Engineer: The target is the bacterial large ribosomal subunit protein uL24: MAQAKQNASKQVARRQASRGLKKGDPVMVIAGGHKVKRPNKGKVGKIMSFVGKERDRVIVEGINMITKHQRATAPGKPAGKLQKEGSIHISNVMYYVEKIKSPVRLRHQFLEDGKKVRGYIHPENGEFVQLES

The starting minibinder is: GAEEAYERFSIEFAMRFARRMMRRKPGGAEFEALYRAGDYRGAIRVANRYMTEDDFDQWDREFEVAEAAFRR

A model of the two together, with the target as the first chain:
């Protein structure tokens, strides 16, 4: 709990760089990635973690798979080739809304009870739509 | 109960925060009039039209501290 106060500024900075995204959010890759060999554009997955010095990159489940050689450096960890998700810069992903099958830019509002919530502006009617819990 | 008390805390915090943020924004006079009349839901709707994403980032910083104190 005491660490949460000192992390508040760091979490806010990470959320600013993250454009409102959180661990567990479904996202679509909208740009970047590898060319022909490993095209990621259009793929959807859930954010597993934020990484990088400035927390401006994400690991997305099942996306940007790379092969990494692992040495046998610890008991129980066999040497060999491993498949894992490589990082993706946050500017190359957007929150994905399955109901409208579209990536969206996140926005915020207060509910009438004072709670801050995330949502998006619906592309067809311009209304704020709160994200499902 | 505890849920009602937390809801009241959240509304009061939101009103104080939004009132401060809205002083220099379009709609500030409308917000203030609704606030003074006790129409807090109306005041929140005005704030939602004019508050920026930077304001909501500031909210996160301040609310985290206030919520921790409330739960104490």
């Amino acid at each position: 709990m005491a660490q949460a106060k000192q992390n508040a500024s760091k979490q806010v900075a990470r959320r600013q760089a993250s454009r409102g995204l959180k661990k567990g959010d479904p996202v679509m890759v909208i740009a970047g990635g590898h060319k022909v060999k490993r095209p990621n554009k259009g793929k959807v997955g859930k954010i597993m973690s934020f990484v990088g010095k400035e927390r401006d990159r994400v690991i997305v489940e099942g996306i940007n798979m790379i092969t990494k050689h692992q040495r046998a450096t610890a008991p129980g960890k066999p040497a060999g080739k491993l498949q894992k998700e490589g990082s993706i810069h946050i500017s190359n992903v957007m929150y994905y809304v399955e109901k409208i099958k579209s990536p969206v830019r996140l926005r915020h509002q207060f509910l009438e009870d004072g709670k801050k919530v995330r949502g998006y502006i619906h592309p067809e009617n311009g209304e704020f739509v709160q994200l499902e819990s | 109960g505890a849920e009602e008390a937390y809801e009241r805390f959240s509304i009061e915090f939101a009103m104080r925060f939004a009132r401060r943020m809205m002083r220099r924004k379009p709609g500030g006079a409308e917000f203030e009039a609704l606030y003074r009349a006790g129409d807090y839901r109306g005041a929140i709707r005005v704030a939602n039209r004019y508050m920026t994403e930077d304001d909501f980032d500031q909210w996160d910083r301040e609310f985290e501290v206030a919520e921790a104190a409330f739960r104490r």

Analyst: All structures and binding outcomes here are computed predictions, not measurements.

Engineer: Binder Phe56, in helix 4, lies against target His108, Gln109, Phe110 and Lys116. Does the F56L variant hold on to the target more tightly?

Analyst: Seemingly not; its predicted grip loosens sharply, and no reliable bound arrangement emerges. Leucine probably cannot cover these strand residues as a broad aromatic ring does.

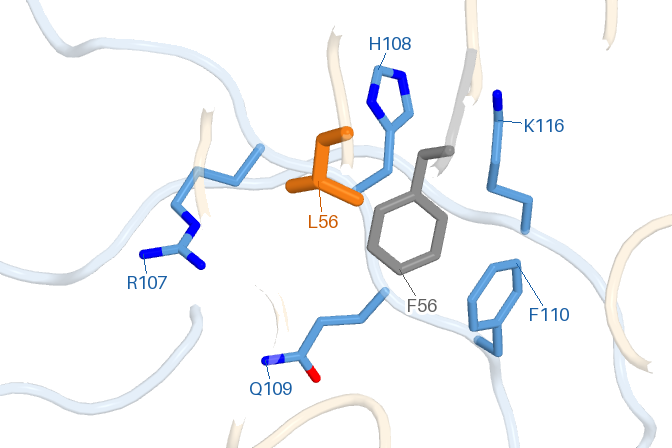
F56L near target Arg107 to Phe110 and Lys116, with the old side chain gray, the new one orange and target residues blue. Dashes in these pictures mark polar contacts in a single prediction; only those that persist from model to model count as bonds in the text.

Engineer: Binder Asn48, in helix 3, touches target Gln109 and Phe110 and hydrogen-bonds to the Phe110 backbone. True or false: N48S weakens binding.

Analyst: True, predicted binding is weaker, and the binder's placement becomes uncertain. Serine may be too short to reach that backbone.

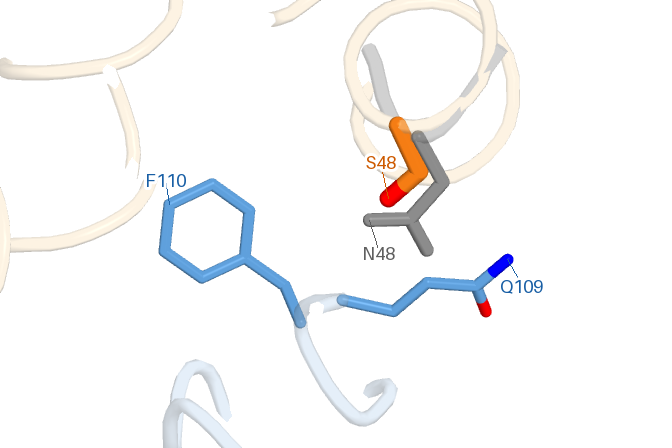
N48S overlaid on the earlier pose, beside target Gln109 and Phe110.

Engineer: In helix 1, binder Ile11 rests on target Asp113. What's the binding verdict on I11R?

Analyst: Indifferent: no real predicted change. Arginine also rests on Asp113 without forming a salt bridge, so its charge apparently adds little.

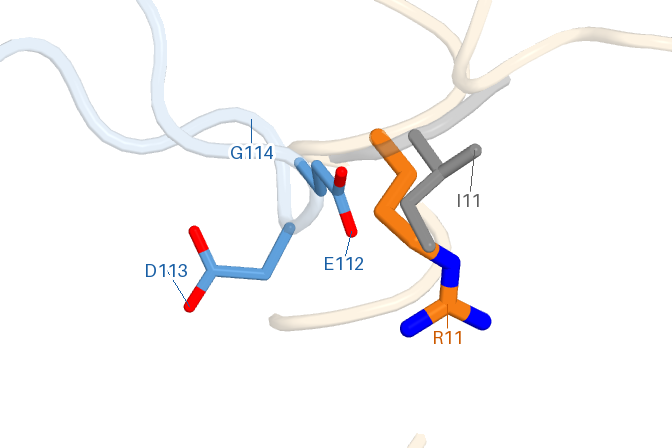
I11R beside target Glu112, Asp113 and Gly114.

Engineer: In helix 4, binder Glu64 grazes target Lys5, while Val65 has no stable partner. Does E64M/V65Q hold on more tightly?

Analyst: Seemingly not; its modelled grip stays similar. Neither new side chain settles against the target, which may explain why.

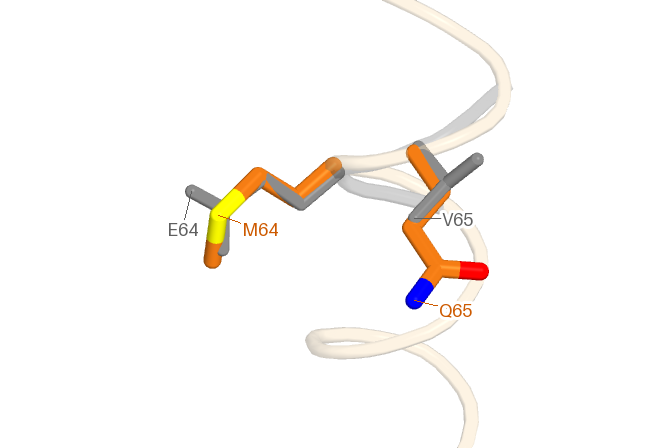
E64M/V65Q with the old binder overlaid on the new pose and no target residue close enough to draw.

Engineer: True or false: N48L, replacing the binder amide that bonds to target Phe110's backbone, weakens binding.

Analyst: True, it is predicted to be far weaker, with no dependable docking. Leucine is close to asparagine in size, but its side chain cannot hydrogen-bond. Together with serine, it suggests that both reach and polarity matter.

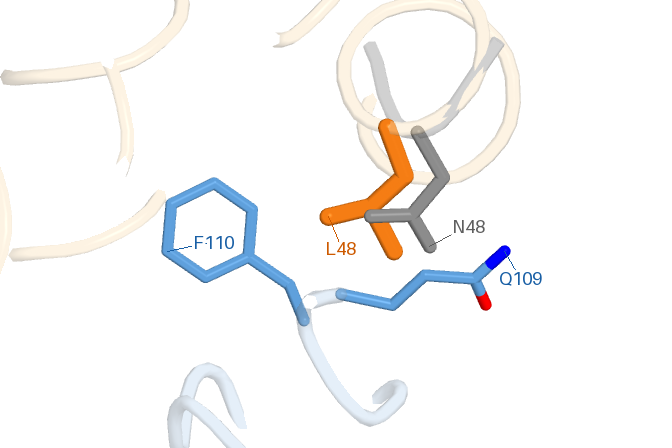
N48L overlaid on the earlier pose, beside target Gln109 and Phe110.

Engineer: Binder Ser10, in helix 1, only brushes target Asp113 and Gly114. What's the verdict on S10R?

Analyst: Favorable: stronger predicted binding. Arginine forms a salt bridge with Asp113 and leans on target Lys115, so its length and charge both plausibly suit this acidic loop and its surroundings. This variant becomes the parent sequence.

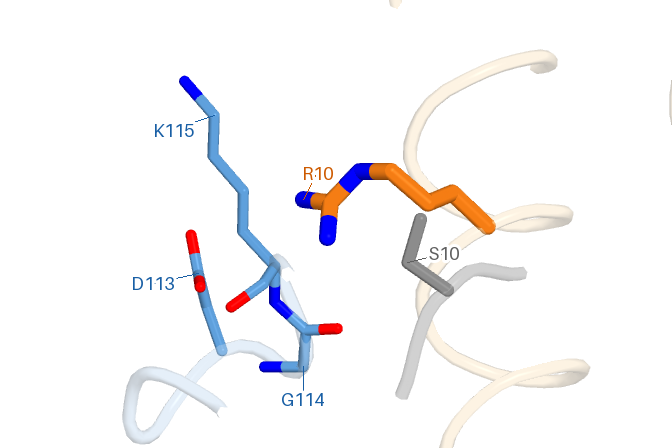
S10R beside target Asp113, Gly114 and Lys115.

Engineer: Binder Arg10 now makes those contacts, while Ile11 skims target Asp113. Does R10A/I11N grip more tightly?

Analyst: Seemingly not; the computed grip loosens. Ala10 loses touch with the target, while Asn11 hydrogen-bonds to the Asp113 backbone. Losing arginine's reach may outweigh that bond, though the two effects cannot be separated.

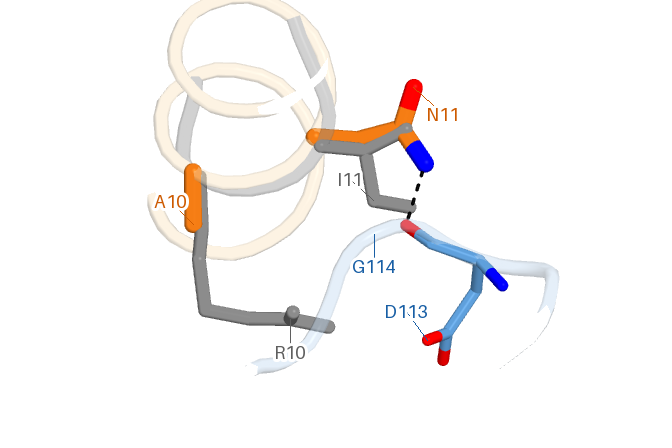
R10A/I11N near target Asp113 and Gly114, with the old binder overlaid on the new pose.

Engineer: Binder Ala14, in helix 1, touches target Phe110 and Gly114, and binder Ile44, in helix 3, also meets Phe110. True or false: A14Y/I44F weakens binding.

Analyst: True, as modelled. Tyr14 keeps only Phe110, Phe44 shifts to target Leu111 and Glu112, and binder Glu64 picks up target Gln11. Two added rings may crowd the space around Phe110, but neither can be blamed alone.

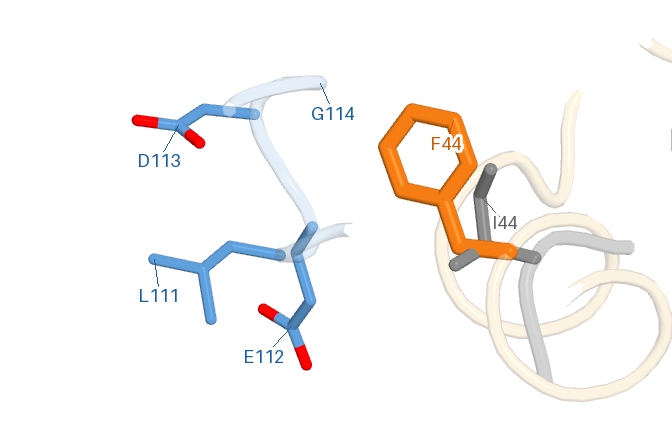
I44F near target Leu111 to Gly114, with the old binder overlaid on the new pose.

Engineer: Binder Asp54, in helix 4, forms a salt bridge with target Arg15. What's the verdict on D54E?

Analyst: Indifferent: expected binding is about the same. Glutamate trades the bridge for contact with target Val12, suggesting that this charge pair is dispensable.

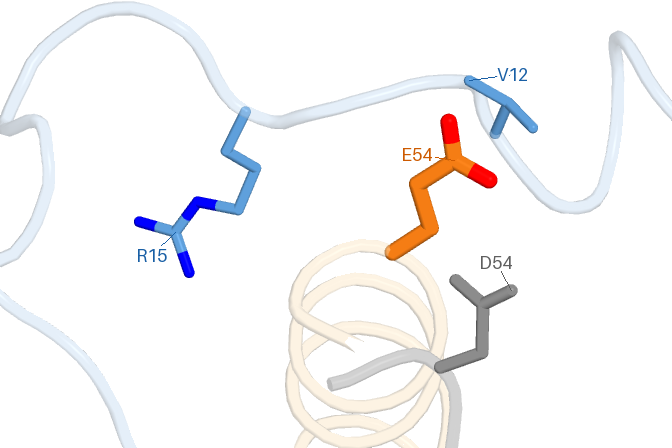
D54E beside target Val12 and Arg15.

Engineer: Along the same helix, binder Asp60 pairs with the charge of target Lys116. Does D60L hold on more tightly?

Analyst: Seemingly not; its predicted grip loosens greatly, leaving no trustworthy pose. Leucine probably deprives the lysine's charged tip of a polar partner.

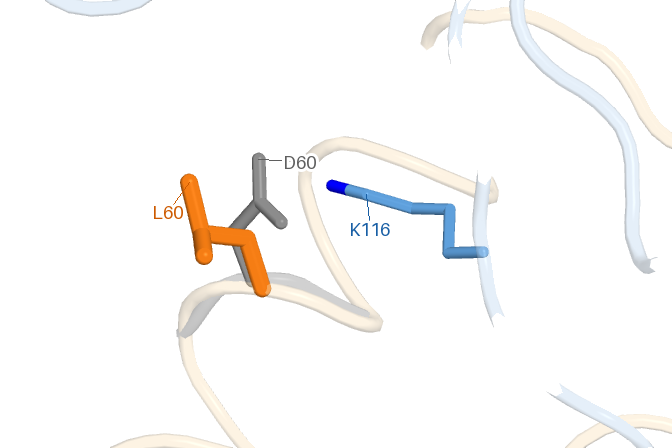
D60L overlaid on the earlier pose, beside target Lys116.

Engineer: True or false: F56Y, altering the binder ring that covers target His108 to Phe110 and Lys116, weakens binding.

Analyst: False; predicted binding barely shifts. Tyrosine keeps the same contacts, which supports the idea that the aromatic ring is what counts. The parent sequence keeps phenylalanine.

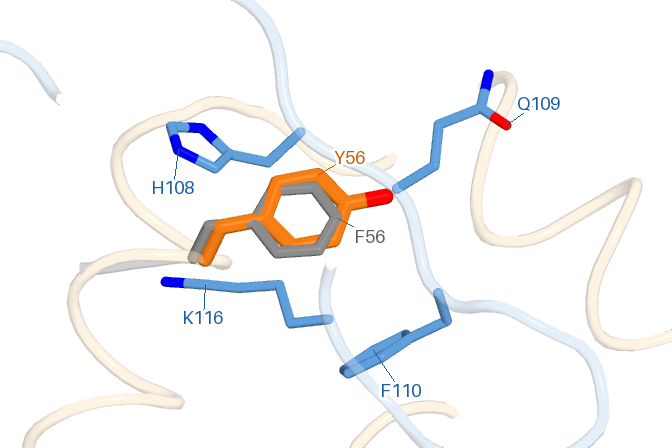
F56Y near target His108 to Phe110 and Lys116, with the old binder overlaid on the new pose.

Engineer: Binder Glu53, in helix 4, lies against target Arg107 and hydrogen-bonds to both backbone and side chain of target His108. What's the verdict on E53T?

Analyst: Unfavorable: weaker computed binding. Threonine makes no lasting contact, probably because it is too short to span the gap.

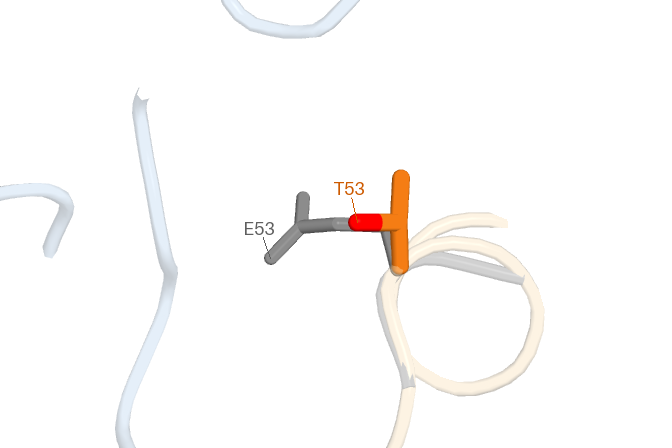
E53T with the old binder overlaid on the new pose and no target residue near enough to show.

Engineer: Binder Arg10 and Asp60 form salt bridges with target Asp113 and Lys116, respectively. Does R10L/D60T grip more tightly?

Analyst: Seemingly not; its modelled grip stays similar. Leu10 just grazes target Asp113 and Gly114, while Thr60 hydrogen-bonds to Lys116. A neutral polar partner may satisfy that lysine, but the contacts don't explain why losing arginine costs so little here.

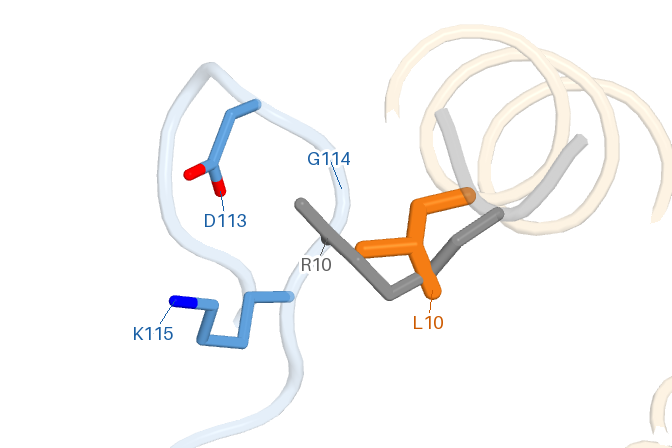
R10L beside target Asp113, Gly114 and Lys115.

Engineer: Binder Phe56 spans target His108 to Phe110 and Lys116, and its neighbor Asp57 brushes target Arg15. True or false: F56V/D57E weakens binding.

Analyst: True, predicted binding weakens. Val56 reaches only His108, and Glu57 meets target Gln16. Binder Trp59 also loses Lys116, and binder Arg10 sits near the like charge of target Lys115. The missing ring is a likely cause, given F56L, though D57E may contribute.

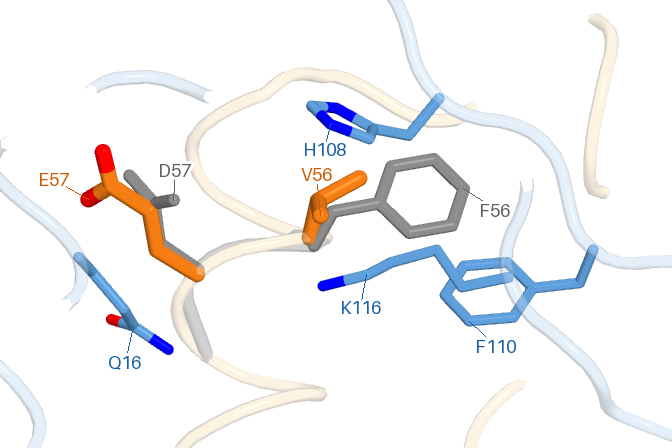
F56V/D57E near target Gln16, His108, Phe110 and Lys116, with the old binder overlaid on the new pose.

Engineer: In the current parent sequence, Glu64 has no consistent target contact. What's the verdict on E64A?

Analyst: Favorable: stronger predicted binding. Ala64 nestles against target Ala8, binder Arg61 hydrogen-bonds to target Gln16, and binder Val65 meets target Lys5. A small side chain may let helix 4 settle against the target's helix, which would fit the lack of gain from the earlier methionine variant. E64A joins the parent sequence.

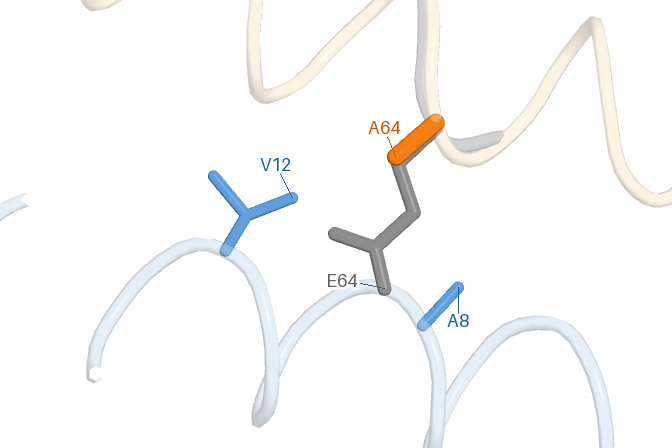
E64A near target Ala8 and Val12, with the old binder overlaid on the new pose.

Engineer: Binder Ala14 touches target Phe110 and Gly114, while Arg72, at the binder's tail, has no regular partner. Does A14M/R72Q hold on more tightly?

Analyst: Seemingly yes, by prediction. Met14 keeps both contacts, Gln72 skims target Met1 and Ala4, and binder Ala68 meets Ala4, although binder Arg10 loses its salt bridge. Flexible methionine may fill space beside Phe110 more comfortably than a rigid tyrosine, but neither substitution can take sole credit. Both are carried forward.

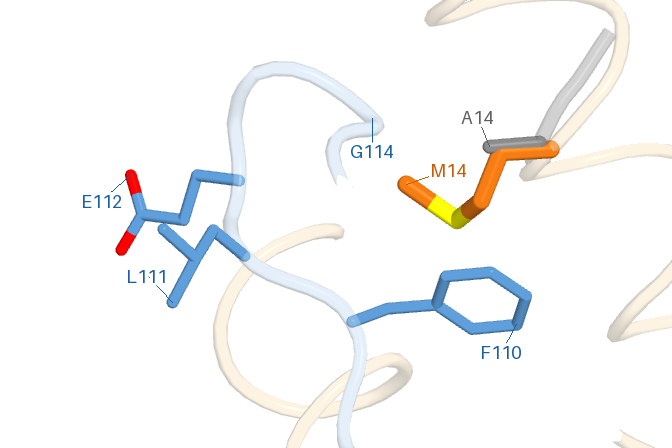
A14M beside target Phe110, Leu111, Glu112 and Gly114.

Engineer: Binder Glu53 still touches target Arg107 and bonds to target His108. True or false: E53L weakens binding.

Analyst: True, modelled binding weakens. Leucine hardly reaches His108, and binder Asp57, Ala64 and Ala68 lose interactions with the target's helix. As with threonine, losing glutamate's hydrogen bonds probably removes an anchor.

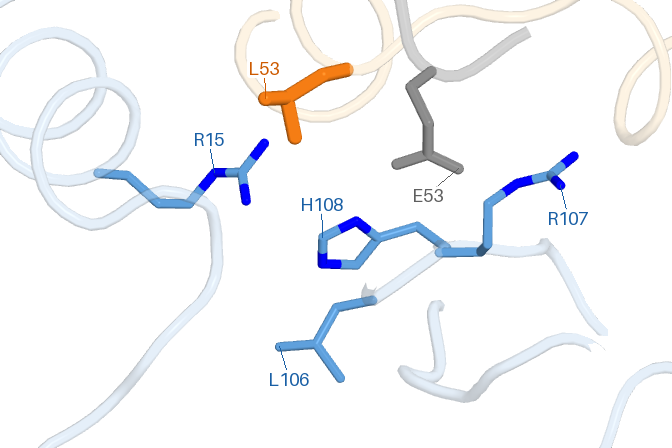
E53L beside target Arg15, Leu106, Arg107 and His108.

Engineer: Binder Trp59, in helix 4, rests on target Phe110 and Lys116. What's the verdict on W59Y?

Analyst: Indifferent: no real change in predicted binding. Tyrosine keeps both contacts, so a smaller ring seems sufficient. Elsewhere, binder Val65 gains target Ser9, binder Ala68 leaves target Ala4, and binder Arg10 moves away from the charge of target Lys115. Tryptophan stays.

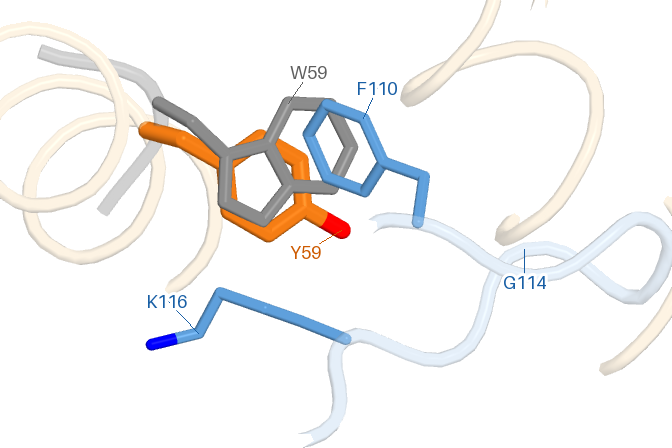
W59Y beside target Phe110, Gly114 and Lys116.

Engineer: Binder Asp60 retains its salt bridge to target Lys116. Does D60I grip more tightly?

Analyst: Seemingly not; the predicted grip loosens. Isoleucine touches target Gln11, Val12 and Lys116. Binder Glu53 gains bonds to target Arg15, binder Asp57 trades target Gln16 for Val12, and binder Ala68 loses target Ala4. The new contacts apparently cannot replace a polar partner for the lysine.

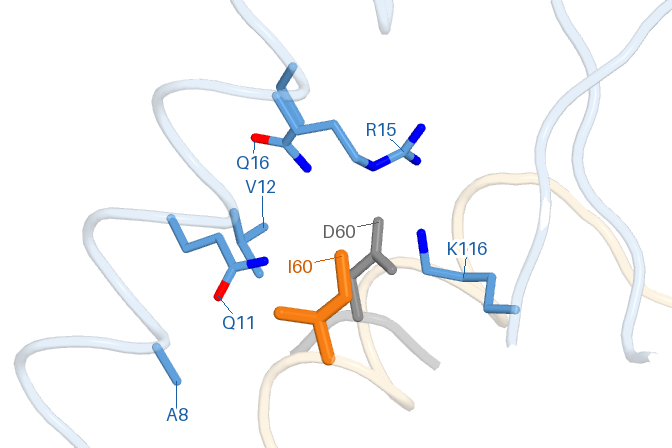
D60I beside target Ala8, Gln11, Val12, Arg15, Gln16 and Lys116.

Engineer: Which variant ranks best overall?

Analyst: S10R/A14M/E64A/R72Q, which is predicted to bind far better than the start: GAEEAYERFRIEFMMRFARRMMRRKPGGAEFEALYRAGDYRGAIRVANRYMTEDDFDQWDREFAVAEAAFRQ

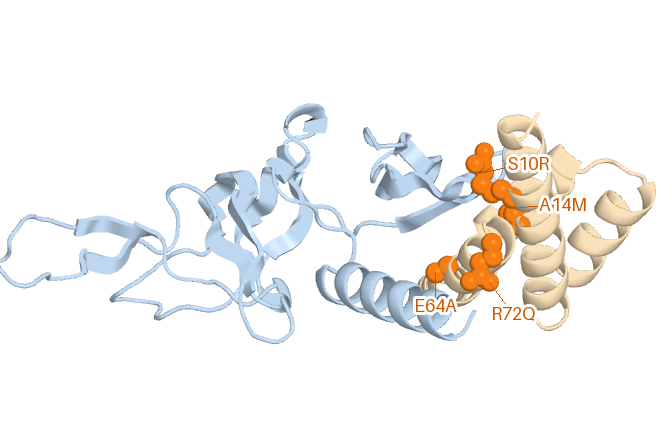
The final complex, with the target pale blue, the binder pale orange and side chains that differ from the start as orange spheres.

Engineer: What does this target want from a binder?

Analyst: The predictions favor a hydrophobic cradle for target Phe110, formed by binder Met14, Phe17, Ile44, Met51, Phe56 and Trp59. Position 56 appears to need an aromatic ring, and tyrosine is tolerated there or at 59. Around that core, they favor polar anchors: binder Asn48 for the Phe110 backbone, binder Glu53 for target His108, and aspartate, or perhaps threonine, at 60 for target Lys116. At the edges, arginine at binder position 10 suits the target's Asp113 loop, and alanine at 64 suits its helix at Ala8.

They disfavor smaller aliphatic residues at 56, shortened or nonpolar side chains at 48 and 53, nonpolar ones at 60, and bulky rings at 14 and 44 together.